# Reading the interface between a minibinder and ArsC

A loop methionine, set between an isoleucine and a pair of glycines, is the landmark of this site on the archaeal protein ArsC. Facing it are two helices of a 75-residue minibinder. Every structure and binding outcome described here is computed rather than measured.

Target sequence: MKIIFICKYNAFRSRVAEEYFKKINKNKKIEVISRGFIMGGNSDQEQRKISQELLGINIAKRKPLPIKISELKEADLIVVVANDIPKIMFNYALAPLYRKLLIWKIKDEQKRNKSNINKIVLSIKERVENLNETLERT

Starting binder: MSLEEKLEEVEKLKKEAFELIFAEQEEGAKMMPGLDDGEKEKVRKEMEKAFEDRVKVLEKLQKEIIELRKLIKKQ

Structure prediction before any mutation:
């Protein structure tokens, strides 16, 4: 099974989802990657620090990468970890893939607000845990 | 060719334009190795602007397609 986590920039939200899913997942047949609609810059230091402190993960061990269409077609599940993707991308660019599309409307934090970064990381933690548990039962 | 068939050709071109957005981002990413930090930041800003500009044009195109479909239905 192939899962792709996508956010806008692939610097924070989708990186947290990928690394935490890899950390807790026991099924070696599940492969996960993460991508962005746009190639972002490096993650912020507070994003990295809080992700490490709360989840024990390193979101910066790989640089941001943009979507490859081939990866979307090969994925069994596409998880959008963002609330800031233009609707036209969902309604037209991703519409053929809607049956394998899951949307977690997670807000970004670019102003180093530690409380907001903390909330974002914990929200992704809960959603990743629920997804992994669901996939273990199938 | 009917107006409906012409509109379907326009829809096909719109789909191709979306695919080019993804290809454009992938090509920008391939250029990053070997660039210094200033050049990487410049390319990244250009890639972000390109995405936003293409999305805006396609949003306008979609609005026009919707209006044209309404006009055809009134005939």
């Amino acid at each position: 099974m192939k899962i792709i986590f996508i956010c806008k920039y692939n610097a924070f939200r989708s990186r947290v989802a990928e690394e935490y899913f890899k950390k807790i997942n026991k099924n070696k047949k599940i492969e996960v990657i993460s991508r962005g609609f746009i190639m972002g810059g490096n993650s912020d230091q507070e994003q990295r620090k809080i992700s490490q402190e709360l989840l024990g993960i390193n979101i910066a061990k790989r640089k941001p990468l943009p979507i490859k269409i081939s990866e979307l077609k090969e994925a069994d599940l596409i998880v959008v970890v963002a609330n800031d993707i233009p609707k036209i991308m969902f309604n037209y660019a991703l519409a053929p893939l809607y049956r394998k599309l899951l949307i977690w409307k997670i807000k970004d934090e670019q102003k180093r607000n530690k409380s907001n970064i903390n909330k974002i990381v914990l929200s992704i933690k809960e959603r990743v845990e629920n997804l992994n548990e669901t996939l273990e039962r199938t | 060719m009917s107006l409906e068939e012409k509109l379907e050709e326009v829809e096909k071109l719109k789909k191709e334009a979306f695919e080019l957005i993804f290809a454009e981002q992938e090509e920008g990413a391939k250029m990053m190795p070997g660039l210094d930090d200033g050049e990487k930041e410049k390319v990244r800003k250009e890639m972000e602007k390109a995405f936003e500009d293409r999305v805006k044009v396609l949003e306008k195109l979609q609005k026009e397609i919707i209006e044209l479909r309404k006009l055809i239905k009134k005939q």

Each mutant is made from, and compared with, the template, meaning the best design so far. Replacements are always in the binder, and residues of ArsC are marked as the target's.

## The rim of the site

The first mutant combines K to E at position 14 with A to F at position 29, both on helix 1, and ranks far worse. K14 rests against target Y92, which E14 hardly reaches. A29 touches only target P66, whereas F29 spreads across target I38, M39, P64, L65 and P66. Meanwhile, binder Q25 and F51 lose contacts, so the ring may be displacing its neighbours.

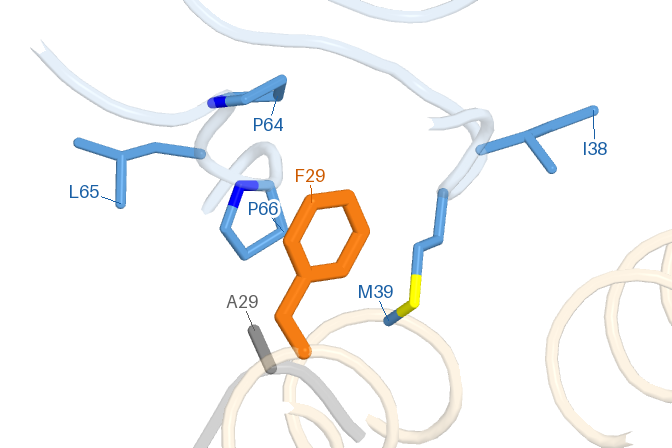
A to F at position 29 near target I38, M39 and P66, with the old side chain gray, the new one orange and target residues blue. The close-ups each come from a single predicted structure, whose polar contacts are dashed; the description keeps to bonds found in a majority of the models.

With E to W at position 19, M to L at 32 and V to F at 55, predicted binding is far worse. The original residues meet target I69, M39 and P86, respectively. The mutant cannot be placed reliably, so there are no new contacts to explain the loss.

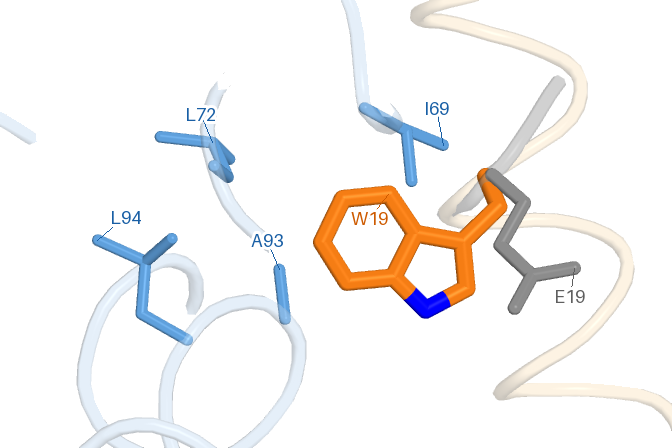
E to W at position 19, overlaid on the template's pose, near target I69, L72, A93 and L94.

Pairing E to R at position 48 with Q to M at 62 also ranks far worse. In the template, these helix 2 residues hydrogen-bond to target Y9 and Y92, respectively, but the mutant's docking is uncertain. Arginine reverses the charge and cannot accept a hydrogen bond as glutamate does, which may contribute.

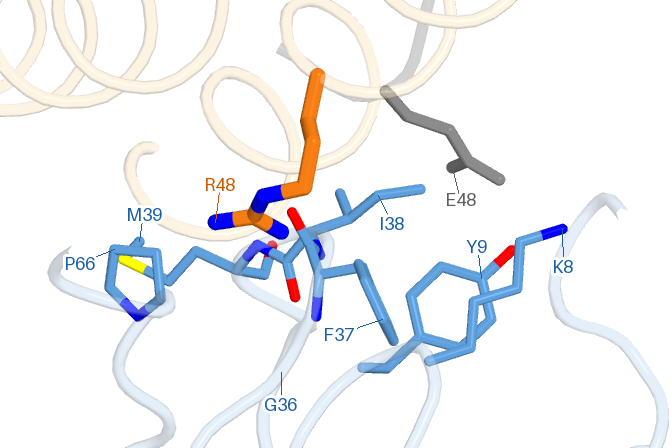
E to R at position 48, overlaid on the template's pose, near target K8, Y9 and I38.

## Helix 1 and the patch around target M89

The next mutant carries K to F at position 14, F to Y at 18 and E to N at 26, and it ranks better. F14 keeps the contact with target Y92 and adds target I88. Y18 still lies against target M89 and A93, trades target I88 and Y92 for L94, and hydrogen-bonds to the backbone of target M89. N26 retains target K68 while adding target P66 and a hydrogen bond to the backbone of target I67.

Nonpolar packing combined with backbone hydrogen bonds plausibly suits this surface, though no single replacement can take the credit. All three enter the template.

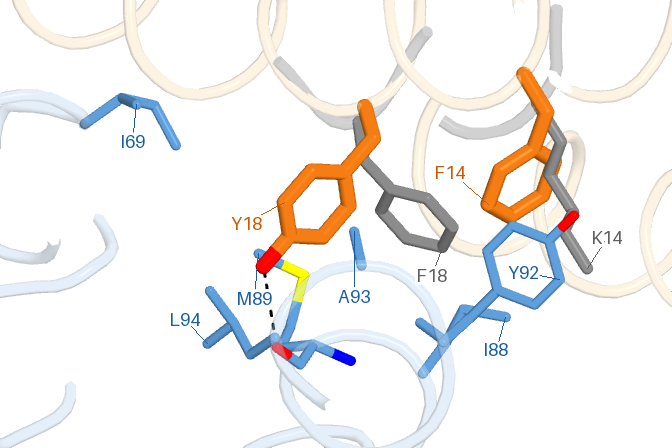
F to Y at position 18 and K to F at 14, beside target I88, M89, Y92 and L94.

Changing F to M at position 14, Y to M at 18 and R to Y at 44 gives a mutant predicted to bind worse. M14 loses target I88. M18 still contacts the patch but lacks the hydrogen bond to target M89. Y44 adds target G41 to its contacts with target M39 and G40, apparently too little to compensate.

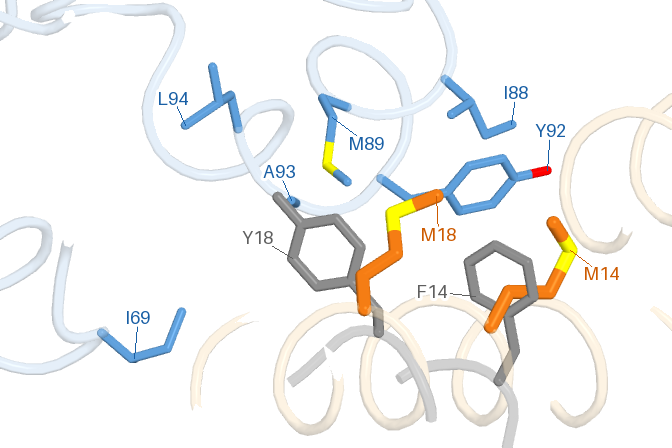
Y to M at position 18 and F to M at 14, beside target I88, M89, Y92 and A93.

F to T at position 14, together with Q to S at 25, ranks far worse. T14 keeps target Y92 but gives up target I88. Q25 lies against target I38 and P66 and hydrogen-bonds to the backbone of the landmark methionine, target M39. Serine only grazes these residues, probably because it is too short to span the gap.

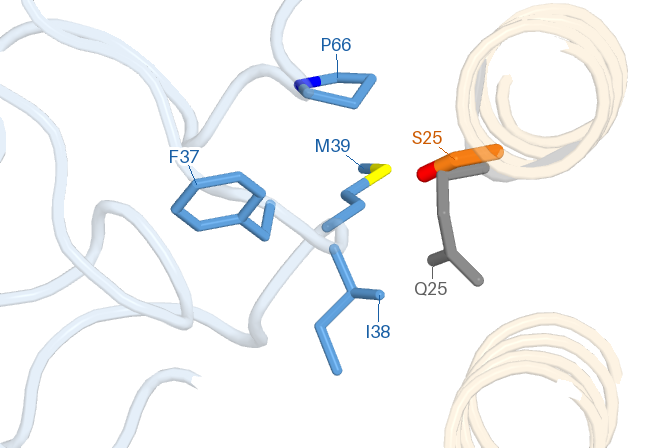
Q to S at position 25, facing target F37, I38, M39 and P66.

## Both helices at the loop from target F37 to M39

A mutant with E to R at position 48 and F to S at 51 is predicted to bind far worse. It has no dependable placement. In the template, E48 bonds to target Y9, and F51 bridges target F37, I38, P86 and M89. A small polar serine would probably leave that hydrophobic space unfilled, but R48 has already appeared in a poorly ranked mutant without it.

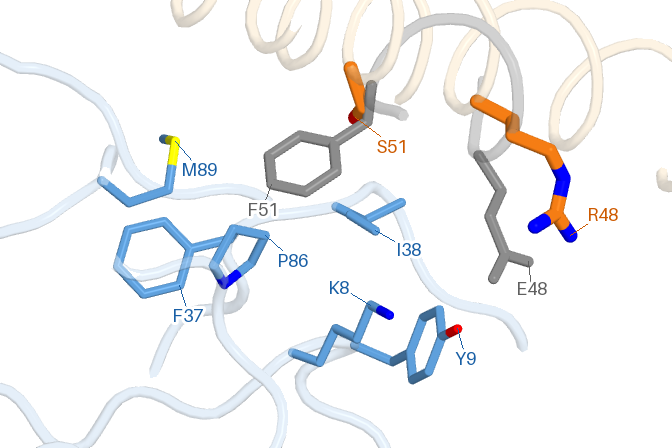
F to S at position 51 and E to R at 48, overlaid on the template's pose, near target Y9, F37, P86 and M89.

Combining E to D at position 11, F to Y at 14 and Q to Y at 25 ranks far worse. D11 loses a marginal contact with target Y92. Y14 gains a hydrogen bond to the backbone of target N91 but leaves target I88. Y25 covers target F37, I38, M39 and P66 without glutamine's backbone bond, and binder F22 loses target L72 and M89. New contacts, it seems, need not repay those they disturb.

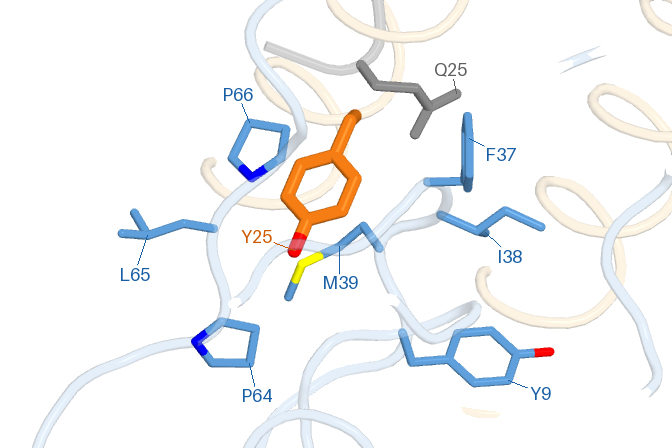
Q to Y at position 25, among target F37, I38, M39 and P66.

Predicted binding is far worse with Y to F at position 18, Q to V at 25 and F to A at 51. No trustworthy complex emerges. Chemically, the mutant removes the groups that bond to the backbones of target M89 and M39, along with the bridging ring of binder F51, and any of these losses could matter.

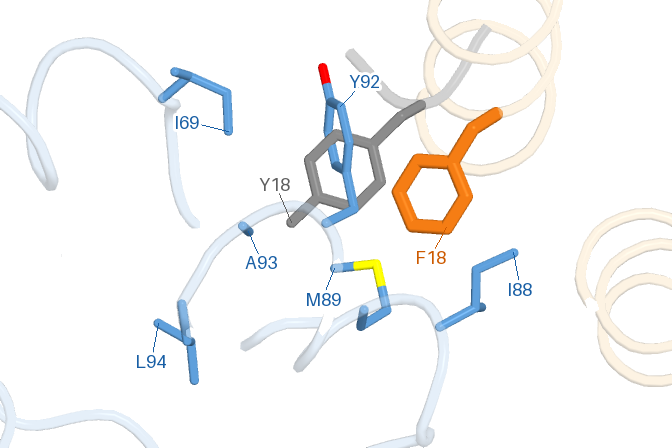
Y to F at position 18, beside target I69, M89, A93 and L94.

## The stretch around target P66 and the flanking contacts

N to E at position 26 with G to A at 28 ranks about the same, and the template is retained. E26 exchanges the backbone bond to target I67 and the contact with target P66 for a salt bridge to target K68. A28 sets a methyl group against target M39, which glycine only brushes. The replacements may each be neutral, or they may cancel.

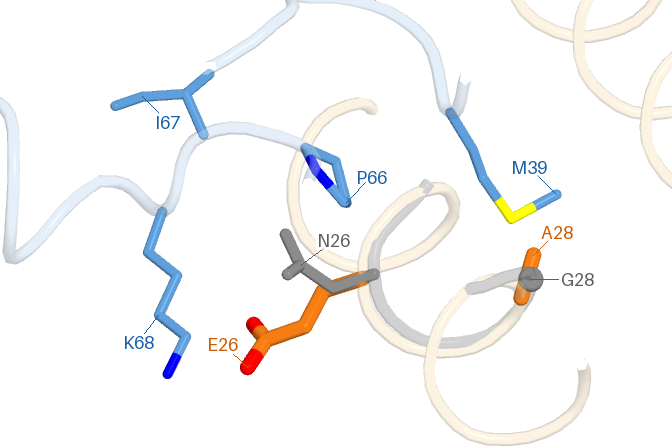
N to E at position 26 and G to A at 28, with target M39, P66, I67 and K68.

The mutant bearing F to G at position 14 and A to S at 29 ranks far worse. Its position on the target is unresolved. Glycine removes the ring that covers target I88 and Y92 and tends to loosen helices, while serine brings a hydroxyl to a nonpolar contact with target M39 and P66. Either could be costly.

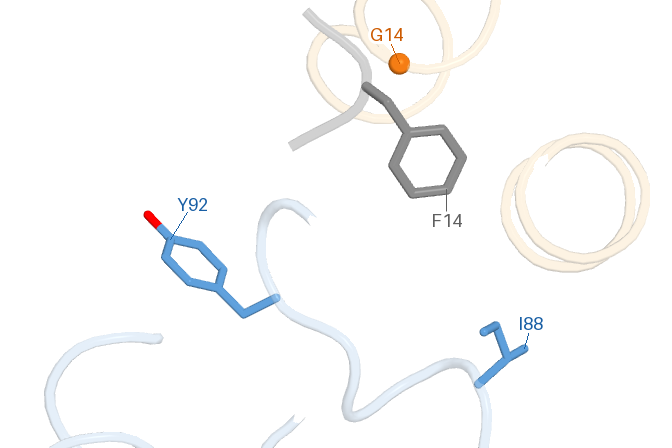
F to G at position 14, next to target I88 and Y92.

E to D at position 48 plus E to Q at 59 is predicted to bind far worse. The template's glutamates meet target Y9 and I38 from position 48 and target I88 from position 59, and the mutant yields no reliable contacts to compare. Aspartate keeps the charge but is one carbon shorter, so reach toward target Y9 may matter.

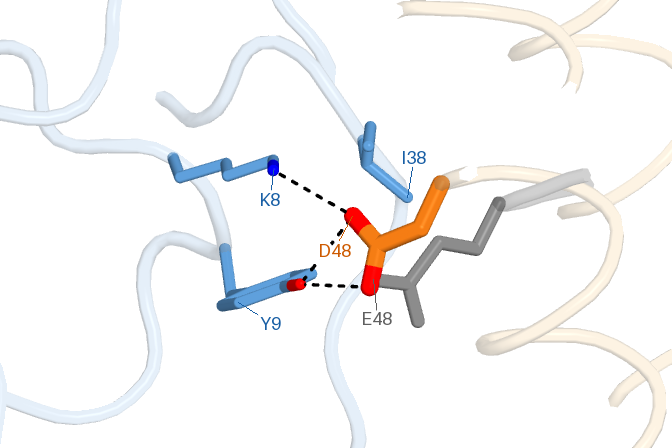
E to D at position 48, near target K8, Y9 and I38.

## The surface around target I69

With F to V at position 22, N to Q at 26 and V to L at 43, the mutant ranks far worse. It settles into no clear binding mode. F22 gathers target F37, I67, I69, L72 and M89 around one ring, a span valine is unlikely to cover. Glutamine may also misplace the amide that bonds to target I67, while binder V43 only skims target M39 to begin with.

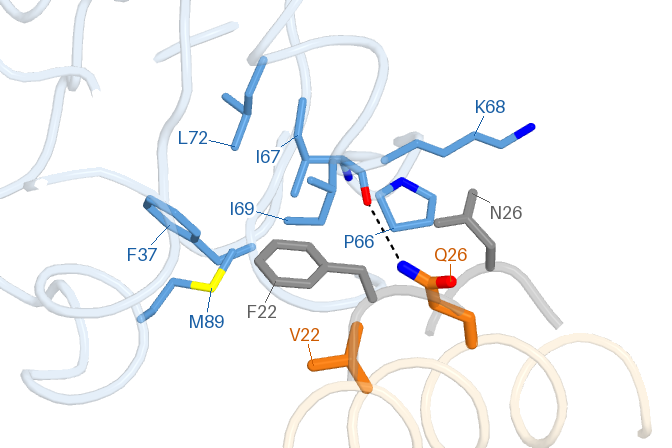
F to V at position 22 and N to Q at 26, among target F37, I67, I69 and L72.

Introducing E to W at position 19 and E to Y at 59 makes predicted binding far worse. The glutamates lie against target I69 and I88, respectively, and the aromatic mutant cannot be docked with confidence. Both mutants containing W19 fare poorly, suggesting that a nearby isoleucine does not guarantee a place for a large ring.

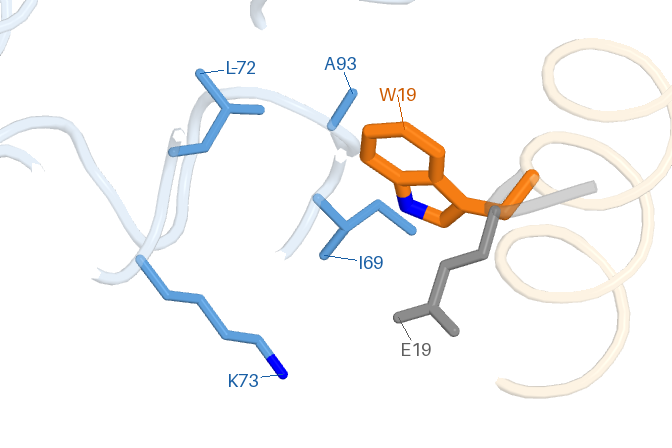
E to W at position 19, near target I69, L72, K73 and A93.

## Around the target methionines M39 and M89

Q to L at position 25 with R to F at 44 ranks far worse. The template's side chains both meet the loop carrying target M39, but the mutant's arrangement is uncertain. Leucine, like serine, tyrosine and valine before it, lacks glutamine's amide, which fits a role for that group's backbone bond.

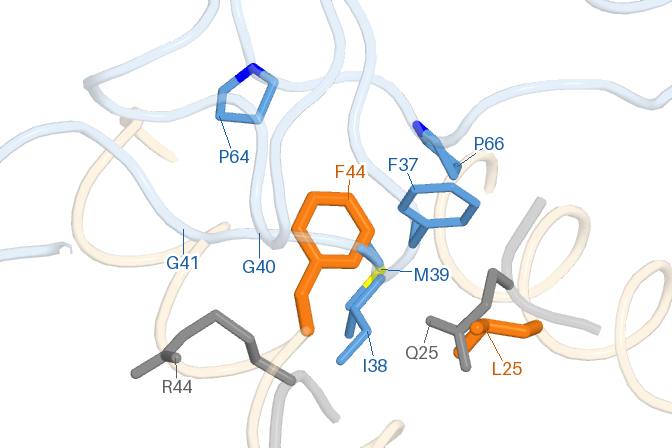
Q to L at position 25 and R to F at 44, overlaid on the template's pose, near target I38, M39, G40 and P66.

A mutant joining F to Y at position 14, Y to M at 18 and M to R at 32 is predicted to bind far worse. Its contacts cannot be assigned. It alters the ring on target I88, removes the hydroxyl that bonds to target M89 and puts a charge where the template meets target M39, leaving the cause open.

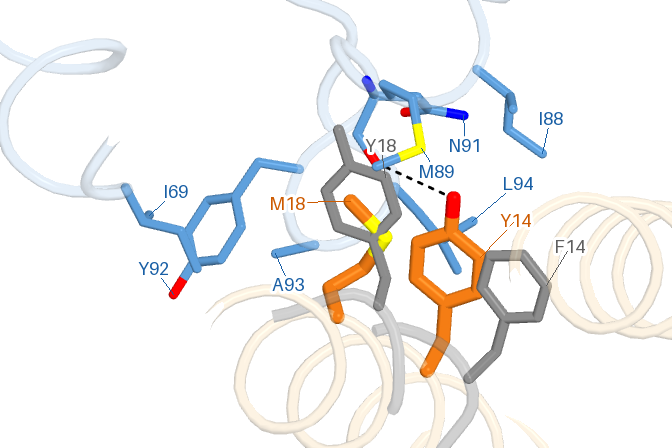
Y to M at position 18 and F to Y at 14, near target I88, M89, N91 and Y92.

L to K at position 13 with G to A at 28 ranks better, and both replacements join the template. Neither residue at position 13 has a steady target contact, while A28 again turns a glancing contact with target M39 into packing. Binder I21 picks up target M89 and binder L58 gains target I88, although binder F22, R44 and M47 each lose a contact. Alanine may also steady the helix, but A28 is never tested alone, so K13 may contribute in ways the contacts do not show.

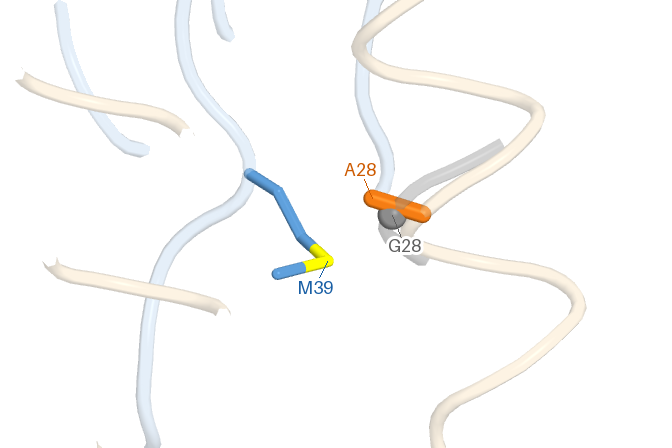
G to A at position 28, beside target M39.

The combination of A to L at position 29, E to V at 59 and Q to M at 62 ranks worse. L29 adds target L65, V59 keeps target I88, and M62 adds target Y92. However, binder N26 leaves target P66 and binder F51 leaves target F37. The latter loss also accompanies F29, hinting that bulk at position 29 shifts the binder.

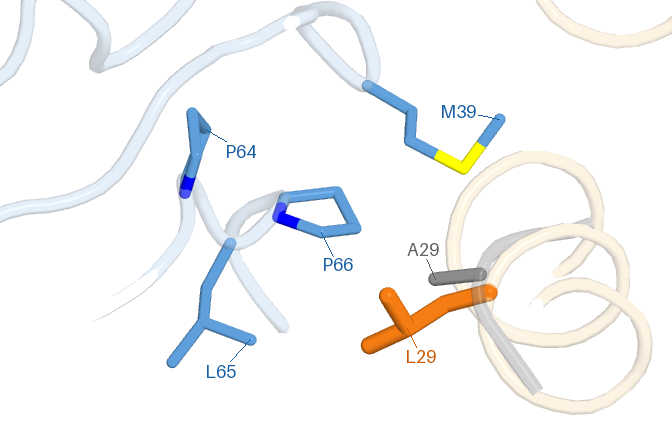
A to L at position 29, facing target M39, P64, L65 and P66.

With A to W at position 28 and F to I at 51, predicted binding is far worse. W28 loses alanine's contact with target M39 and finds no steady substitute. I51 keeps target F37 but surrenders target I38, P86 and M89. Hydrophobicity without the matching shape appears insufficient.

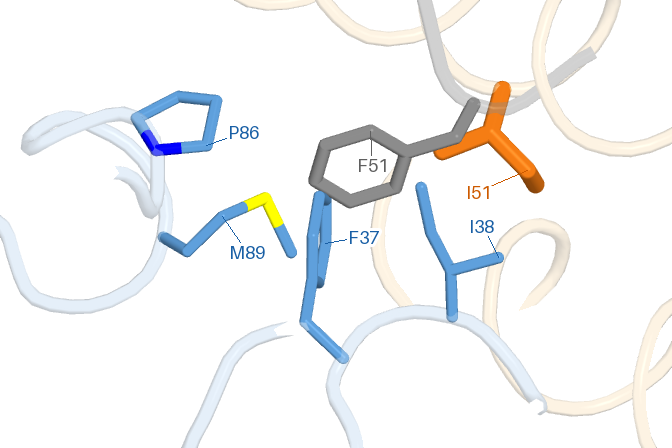
F to I at position 51, among target F37, I38, P86 and M89.

## The interface as a whole

The best design carries L to K at position 13, K to F at 14, F to Y at 18, E to N at 26 and G to A at 28. It ranks better than the starting binder, and its interface is predicted with confidence.

Final sequence: MSLEEKLEEVEKKFKEAYELIFAEQNEAAKMMPGLDDGEKEKVRKEMEKAFEDRVKVLEKLQKEIIELRKLIKKQ

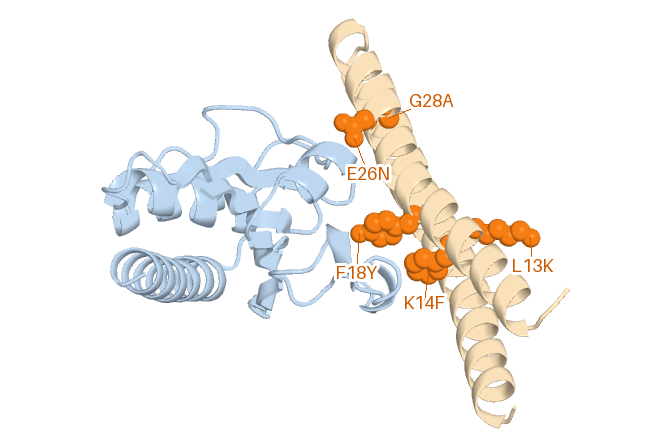
The whole final complex, with the target pale blue, the binder pale orange and side chains that differ from the start as orange spheres.

The predictions favor a binder with aromatic rings on the hydrophobic surface: F14 and Y18 on the patch from target I88 to L94, F22 among target F37, I67, I69 and L72, and F51 between target F37, I38, P86 and M89. They also favor polar groups with suitable reach. Binder Y18, Q25 and N26 bond to the backbones of target M89, M39 and I67, respectively, and binder E48 bonds to target Y9. Beside target M39, small alanines suit positions 28 and 29.

Because the replacements come in groups, these preferences remain inferences. On that footing, the predictions argue against shrinking the aromatic residues, removing the amide at position 25, shortening or reversing the charge of E48, and placing bulky side chains at positions 19, 28 or 29.